The target is a bacterial 4-vinyl reductase, possibly just one domain of it. Its sequence is: MGLIQEVAQTHRPILGNDIPLLVFRVFRHFSAGYVEEVLGRGAAVVFQNGGRELGKEAGQMLYKPNTDDYLKEVVQFVRDSRIGILIPRQLDDKLLVVDLDECITCAGMASISKRICHFEVGFVAGITEILIKKKPKAYETKCGANGEGTCQVTVELG

The binder is a 90-residue minibinder that starts as: LDGLAVLRTSLSALEKYDGDFTEEDTKDMAENAAKHAGNSKGTKKLLKETKKFKKKLKKKGASESLLESLDIVEDSLEDAIKEYEEKDAQ

Backbone model:
Amino acid sequence: MGLIQEVAQTHRPILGNDIPLLVFRVFRHFSAGYVEEVLGRGAAVVFQNGGRELGKEAGQMLYKPNTDDYLKEVVQFVRDSRIGILIPRQLDDKLLVVDLDECITCAGMASISKRICHFEVGFVAGITEILIKKKPKAYETKCGANGEGTCQVTVELG
Amino acid sequence: LDGLAVLRTSLSALEKYDGDFTEEDTKDMAENAAKHAGNSKGTKKLLKETKKFKKKLKKKGASESLLESLDIVEDSLEDAIKEYEEKDAQ
């Protein structure tokens, strides 16, 4: 049983299951800030690995043999989950490049002069790992928190 | 949050996620631990702890990349000790 299923069951008969985006961001940014206090730049690796596990689990659930169909399932999942709007910009035999517009973590933030969407980088890496059957190298090439207009992830395919 | 706690967390992360940290990340983790130790005496304690951890991992057959990361941690802590001692001498 994967982590997605472990956390999916709820019992909130009075408050419901919907929350404001601010609540998610408070938990995300305060947690990330503390991990960064402890690990410095190493915090990025920890968050990327967490995202990779989610990406692998989600990718297994969404898998299609046809690459284009698989990516369409992933795009729909990300949109339906309100994580953001995932836009494949480039896919060739060397690179996958995706934008994550309206990123749940950073869209609309004033710049804090750094790239911070490490979990989302990991998520894209995990999705890609399901496709290529090996752990890829991935990194953020743009971030809204760095004033770059969107979040962009680049994944090296081989 | 004290320097020893920061160091032990960093060493655990280096072991758990072996191969995922750059040299720059590893240096920054060690420097952060030294910053929380706050002086040369505390940082020397961190260096001693790192050496013990490396010895333990060698006996367990740790990868070359992990042992190299621990060498980077040791070197960074040694540099921090020198910086603290130079400050104290002024």

The site is a helical stretch of the target from Tyr34 to Asn49, with Lys135 nearby. It offers hydrophobic side chains at Val38, Leu39, Val45 and Val46, and a positive charge at Arg41. The binder meets it with its N-terminus, its first two helices and the loop between them. Every structure and outcome here is a computer prediction, with nothing measured in a lab. Each step edits the incumbent, the best design so far, and is compared with it.

Does binding survive glutamate in place of the binder's Lys56?

Result: Yes, and it is predicted to improve, so Glu56 is carried forward. This position in the third helix makes no steady contact with the target before or after the charge reversal, so contacts do not explain the gain.

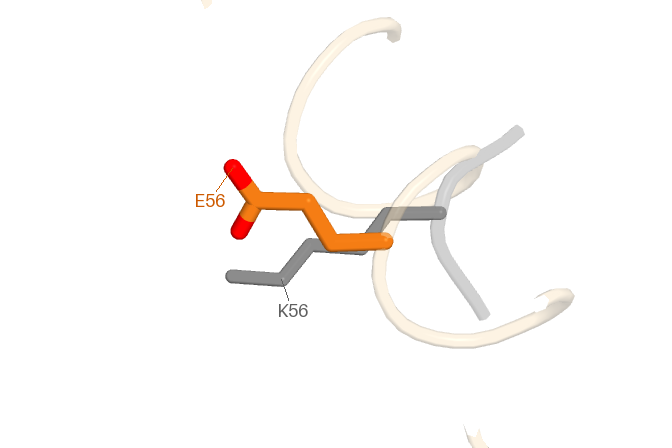
Glutamate in place of Lys56, with no target residue near enough to draw; close-ups show old side chains in gray, new ones in orange and target residues in blue. The close-ups each come from a single predicted structure, whose polar contacts are dashed; the discussion ignores those that don't recur across predictions.

How would binding shift with alanine in place of the binder's Val6?

Result: It would probably weaken sharply, and the incumbent stays. Val6, in the first helix, only grazes the target's Val38, yet with alanine there is no reliable model of the complex. So light a contact hardly explains so large a loss.

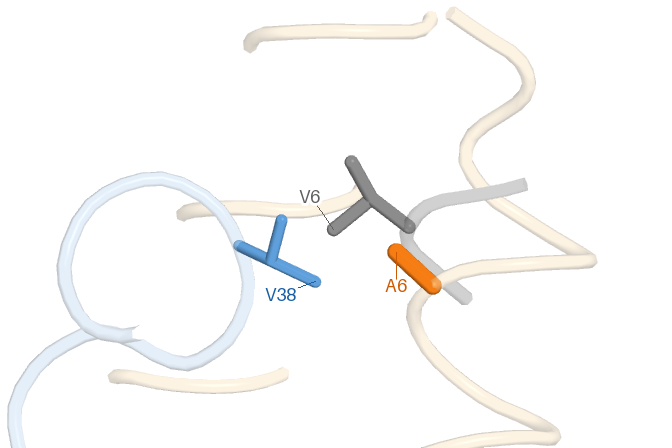
Alanine in place of Val6, laid over the incumbent's pose, near the target's Val38.

Does it hurt to put aspartate in place of the binder's Leu1, isoleucine in place of Thr9 and valine in place of Ser10?

Result: Yes, predicted binding suffers, and the edits are dropped. In the first helix, Ile9 adds the target's Leu39 to its contact with Val38, while Val10 brushes only Leu39 where serine brushed both. At the N-terminus, Asp1 loses leucine's packing against the target's Glu37 and Val38. An acid seems ill suited to that acidic and hydrophobic pair, though its effect is not isolated.

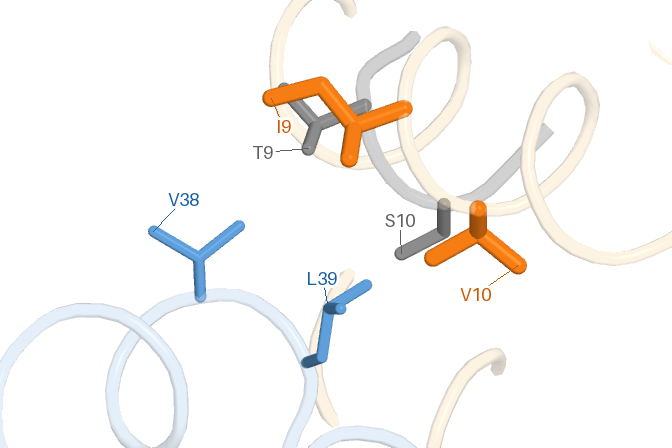
Isoleucine in place of Thr9 and valine in place of Ser10, with the target's Val38 and Leu39.

Which way does affinity move with aspartate in place of the binder's Ser10 and tryptophan in place of Phe21?

Result: Downward; it likely drops steeply, and neither edit is kept. No dependable binding pose emerges. The loop residue Phe21 lies against the target's Gly42 and Val45, where a larger ring may not fit, and Asp10 would bring a charge near Val38 and Leu39. Either could be responsible.

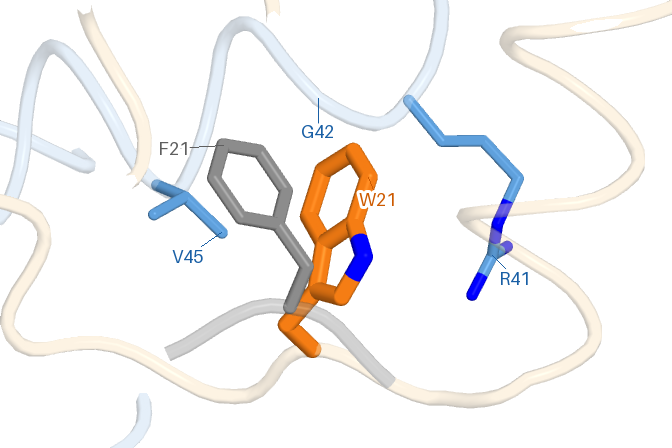
Tryptophan in place of Phe21, laid over the incumbent's pose, with the target's Arg41, Gly42 and Val45.

Do alanine in place of the binder's Val6, valine in place of Ala13 and threonine in place of Ser76 favour binding or disfavour it?

Result: They are predicted to favour it, and all three join the incumbent. In the first helix, Val13 packs against the target's Leu39, where alanine made no steady contact. Ala6 still grazes Val38, and Thr76, in the fourth helix, makes no steady contact. Elsewhere, the binder's Thr9 reaches Leu39, its Asn32 settles against Gly40, and its His36 hydrogen-bonds to the backbone of Glu37. Added hydrophobic packing at position 13 is a plausible but unproven cause. Ala6, so costly alone, is tolerated in this company.

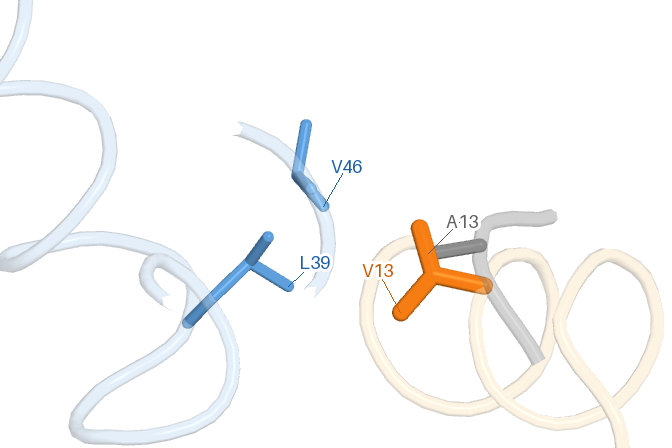
Valine in place of Ala13, with the target's Leu39 and Val46.

Do methionine in place of the binder's Ala6 and asparagine in place of His36 cost anything?

Result: Yes, much predicted binding is lost, so the incumbent stands. Met6 presses more fully on the target's Val38. In the second helix, however, Asn36 loses histidine's packing and backbone hydrogen bond with Glu37, and the binder's Asn32 leaves Gly40. This step cannot divide the blame.

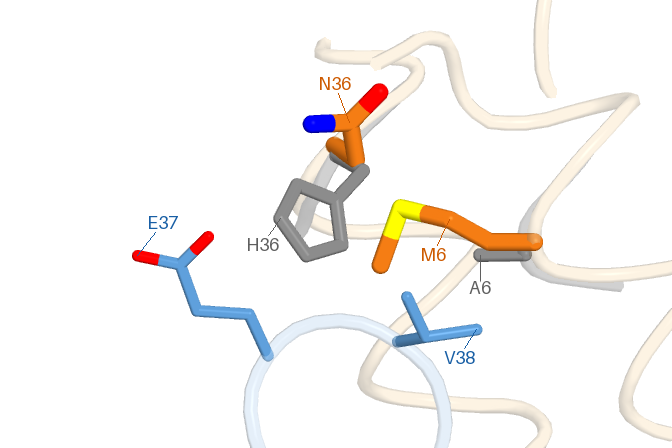
Methionine in place of Ala6 and asparagine in place of His36, with the target's Glu37 and Val38.

Does binding survive threonine in place of the binder's Asp25 and tyrosine in place of Asn32?

Result: No, it is predicted to weaken greatly, and both are discarded. Along the second helix, Thr25 only skims the target's Arg41, where aspartate formed a salt bridge. Tyr32 lies against Glu37, Val38 and Gly40 but lacks asparagine's hydrogen bonds to the backbone of the first two. Extra packing apparently cannot replace these polar links.

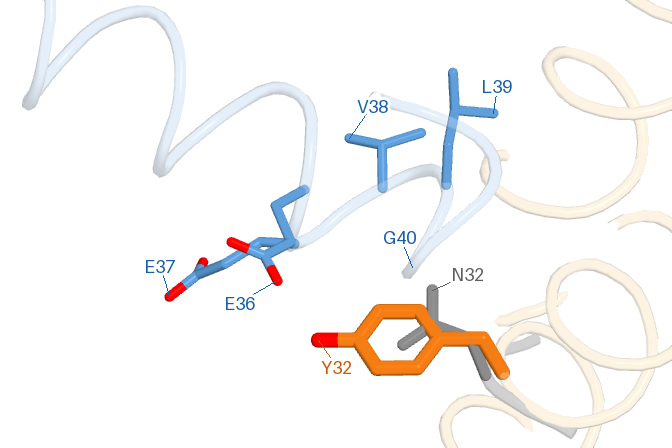
Tyrosine in place of Asn32, with the target's Glu36 through Gly40.

How would binding shift with only methionine in place of the binder's Ala6?

Result: It would likely weaken severely, and Ala6 stays. Methionine again packs against the target's Val38, but the binder's Thr9 loses Leu39, its Asn32 loses Gly40, and its His36 loses the hydrogen bond to Glu37. The long side chain may wedge the surfaces apart. It could by itself account for the earlier loss alongside Asn36.

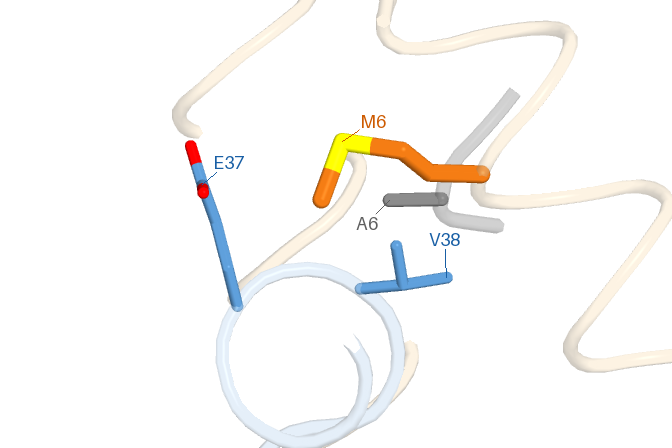
Methionine in place of Ala6, with the target's Glu37 and Val38.

Does it hurt to put leucine in place of the binder's Asp28 and lysine in place of Met29?

Result: Yes, predicted binding suffers badly, and the incumbent is unchanged. The complex cannot be modelled with confidence. Both positions lie in the second helix, where Asp28 hydrogen-bonds to the backbone of the target's Arg41 and Met29 covers Leu39 and Gly42. Leucine's side chain cannot make that bond, and lysine would put a charge on a nonpolar patch.

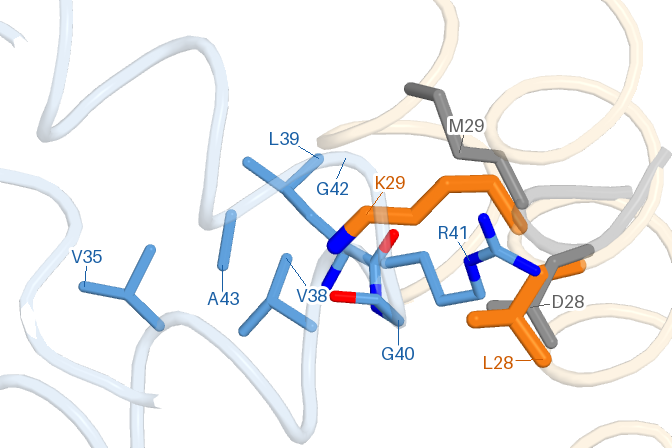
Leucine in place of Asp28 and lysine in place of Met29, laid over the incumbent's pose, with target residues including Leu39, Arg41 and Gly42.

Which way does affinity move with phenylalanine in place of the binder's Ala6 and histidine in place of Met29?

Result: Downward; it likely falls a long way, and the pair is dropped. The variant finds no convincing position on the target. Phenylalanine may crowd the target's Val38, as methionine seemed to, while polar, rigid histidine may fit poorly over Leu39 and Gly42.

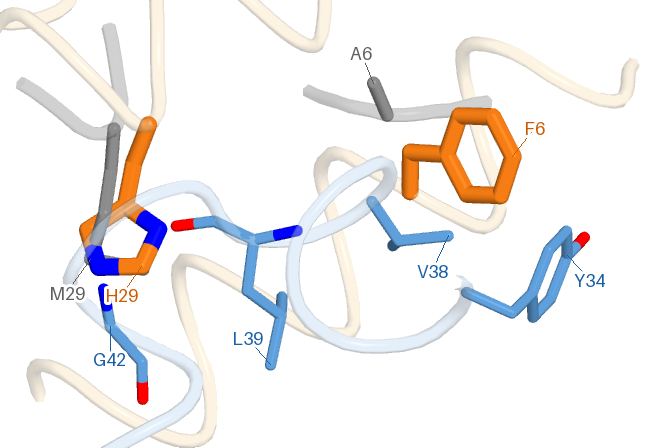
Phenylalanine in place of Ala6 and histidine in place of Met29, with the target's Tyr34, Val38, Leu39 and Gly42.

Do alanine in place of the binder's Glu24, tyrosine in place of Asp25 and alanine in place of Asp28 favour binding or disfavour it?

Result: They strongly disfavour it in the prediction, and none is kept. No reliable pose remains. These second-helix acids surround the target's Arg41, with Glu24 and Asp25 forming salt bridges and Asp28 bonding to its backbone. Removing them all probably dismantles a main anchor.

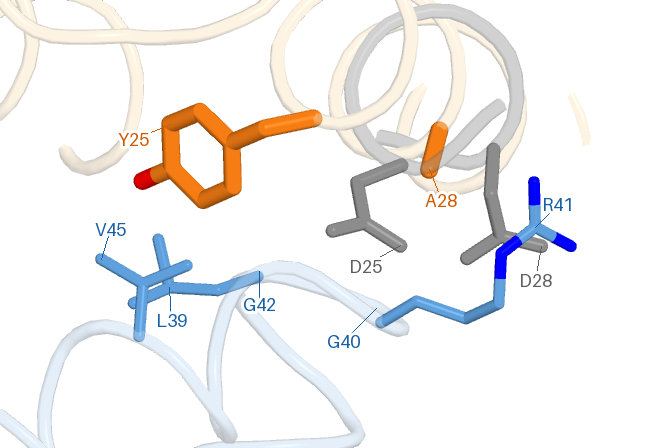
Tyrosine in place of Asp25 and alanine in place of Asp28, with the target's Leu39 through Gly42 and Val45.

Do glycine in place of the binder's Ser10, isoleucine in place of Asp20 and isoleucine in place of Asp25 cost anything?

Result: Yes, the expected loss is large, and the incumbent holds. The variant's placement is uncertain. The loop residue Asp20 rests on the target's Val45, hydrogen-bonds to Asn49 and pairs with Lys135. Isoleucine can supply neither polar link, nor Asp25's salt bridge to Arg41. Glycine may also loosen the first helix.

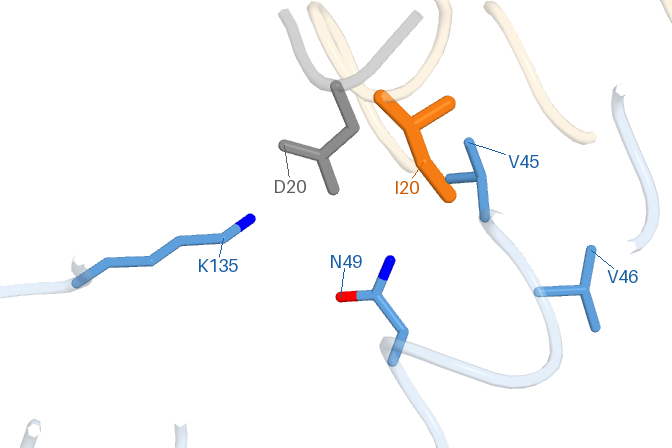
Isoleucine in place of Asp20, laid over the incumbent's pose, with the target's Val45, Val46, Asn49 and Lys135.

Does binding survive tryptophan in place of the binder's Thr9?

Result: Yes, it is predicted to stay about the same, and without a gain the incumbent remains. Trp9 keeps contact with the target's Val38 but gives up Leu39, as does the binder's Met29. Position 9 seems to have room for bulk without profiting from it.

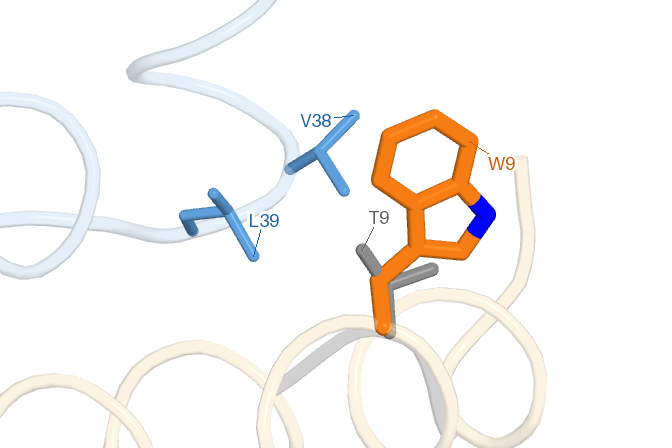
Tryptophan in place of Thr9, with the target's Val38 and Leu39.

How would binding shift with tyrosine in place of the binder's Ser10 and tryptophan in place of Glu24?

Result: It would likely weaken drastically, so both are set aside. No trustworthy complex forms in the model. Tryptophan cannot reproduce Glu24's salt bridge with the target's Arg41, and tyrosine may be too large where serine just brushes Val38 and Leu39.

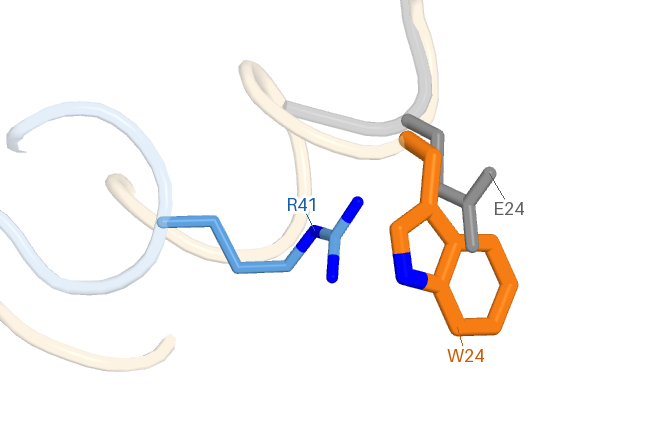
Tryptophan in place of Glu24, with the target's Arg41.

Does it hurt to put valine in place of the binder's Leu1 and asparagine in place of Thr9?

Result: No, it is predicted to help, and both enter the incumbent. Val1 keeps leucine's contacts with the target's Glu37 and Val38 and adds Tyr34. Asn9 holds Val38, while it and the binder's Met29 lose Leu39. Those same losses accompanied Trp9 at no clear cost, so the new Tyr34 contact is a reasonable guess for the gain, though neither edit is tested alone.

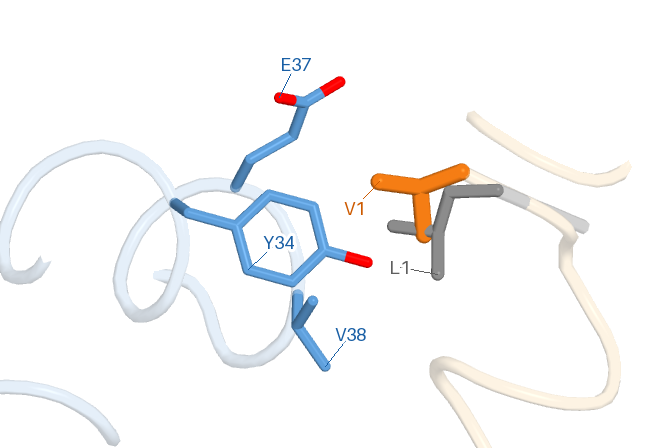
Valine in place of Leu1, with the target's Tyr34, Glu37 and Val38.

Which way does affinity move with arginine in place of the binder's Val1, leucine in place of Met29 and glutamine in place of Asn32?

Result: Downward; it likely drops heavily, and the edits are not kept. The prediction settles on no credible pose. Arginine may disrupt valine's packing around the target's Tyr34 and Val38, branched leucine may sit poorly over Gly42, and longer glutamine may miss asparagine's bonds to the backbone of Glu37 and Val38. Their separate effects are unknown.

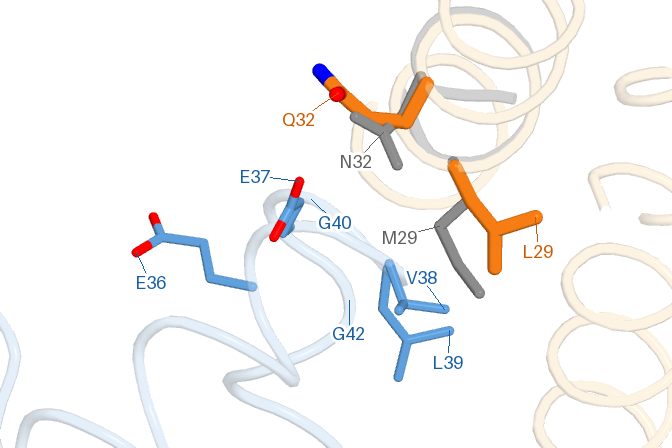
Leucine in place of Met29 and glutamine in place of Asn32, with the target's Glu36 through Gly40 and Gly42.

The best design overall carries Val1, Ala6, Asn9, Val13, Glu56 and Thr76. It is predicted to bind far better than the start, with a confidently modelled interface. Its sequence is: VDGLAALRNSLSVLEKYDGDFTEEDTKDMAENAAKHAGNSKGTKKLLKETKKFKKELKKKGASESLLESLDIVEDTLEDAIKEYEEKDAQ

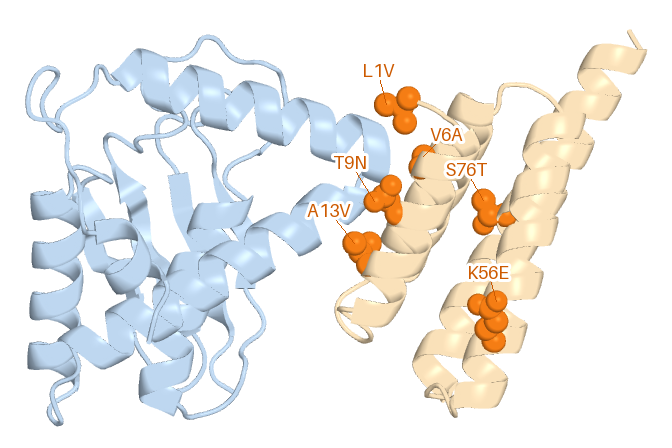
The final complex, with the target in pale blue, the binder in pale orange and the side chains changed from the start as orange spheres.

So what does this target want? The predictions favour acids at binder positions 24, 25 and 28 around the target's Arg41, and aspartate at 20 for Asn49 and Lys135. The binder's Asn32 and His36 supply hydrogen bonds to the target's backbone around Glu37 and Val38.

For packing, they favour valine at binder position 1 against Tyr34, Glu37 and Val38, and valine at 13 against Leu39 and Val46. The binder's Phe21 and Met29 cover Gly42, with Phe21 also reaching Val45, and its Tyr17, never varied, lies on Val45, Val46 and Asn49. Position 9 accepts quite different side chains, while position 6 looks best kept small, though alanine's effect there depends on the accompanying edits.

The predictions argue against trading the polar anchors for nonpolar bulk, charging positions 1 or 29, and enlarging positions 6, 10 or 21. Of these warnings, only methionine at 6 is tested alone; the rest are inferred from edits made together.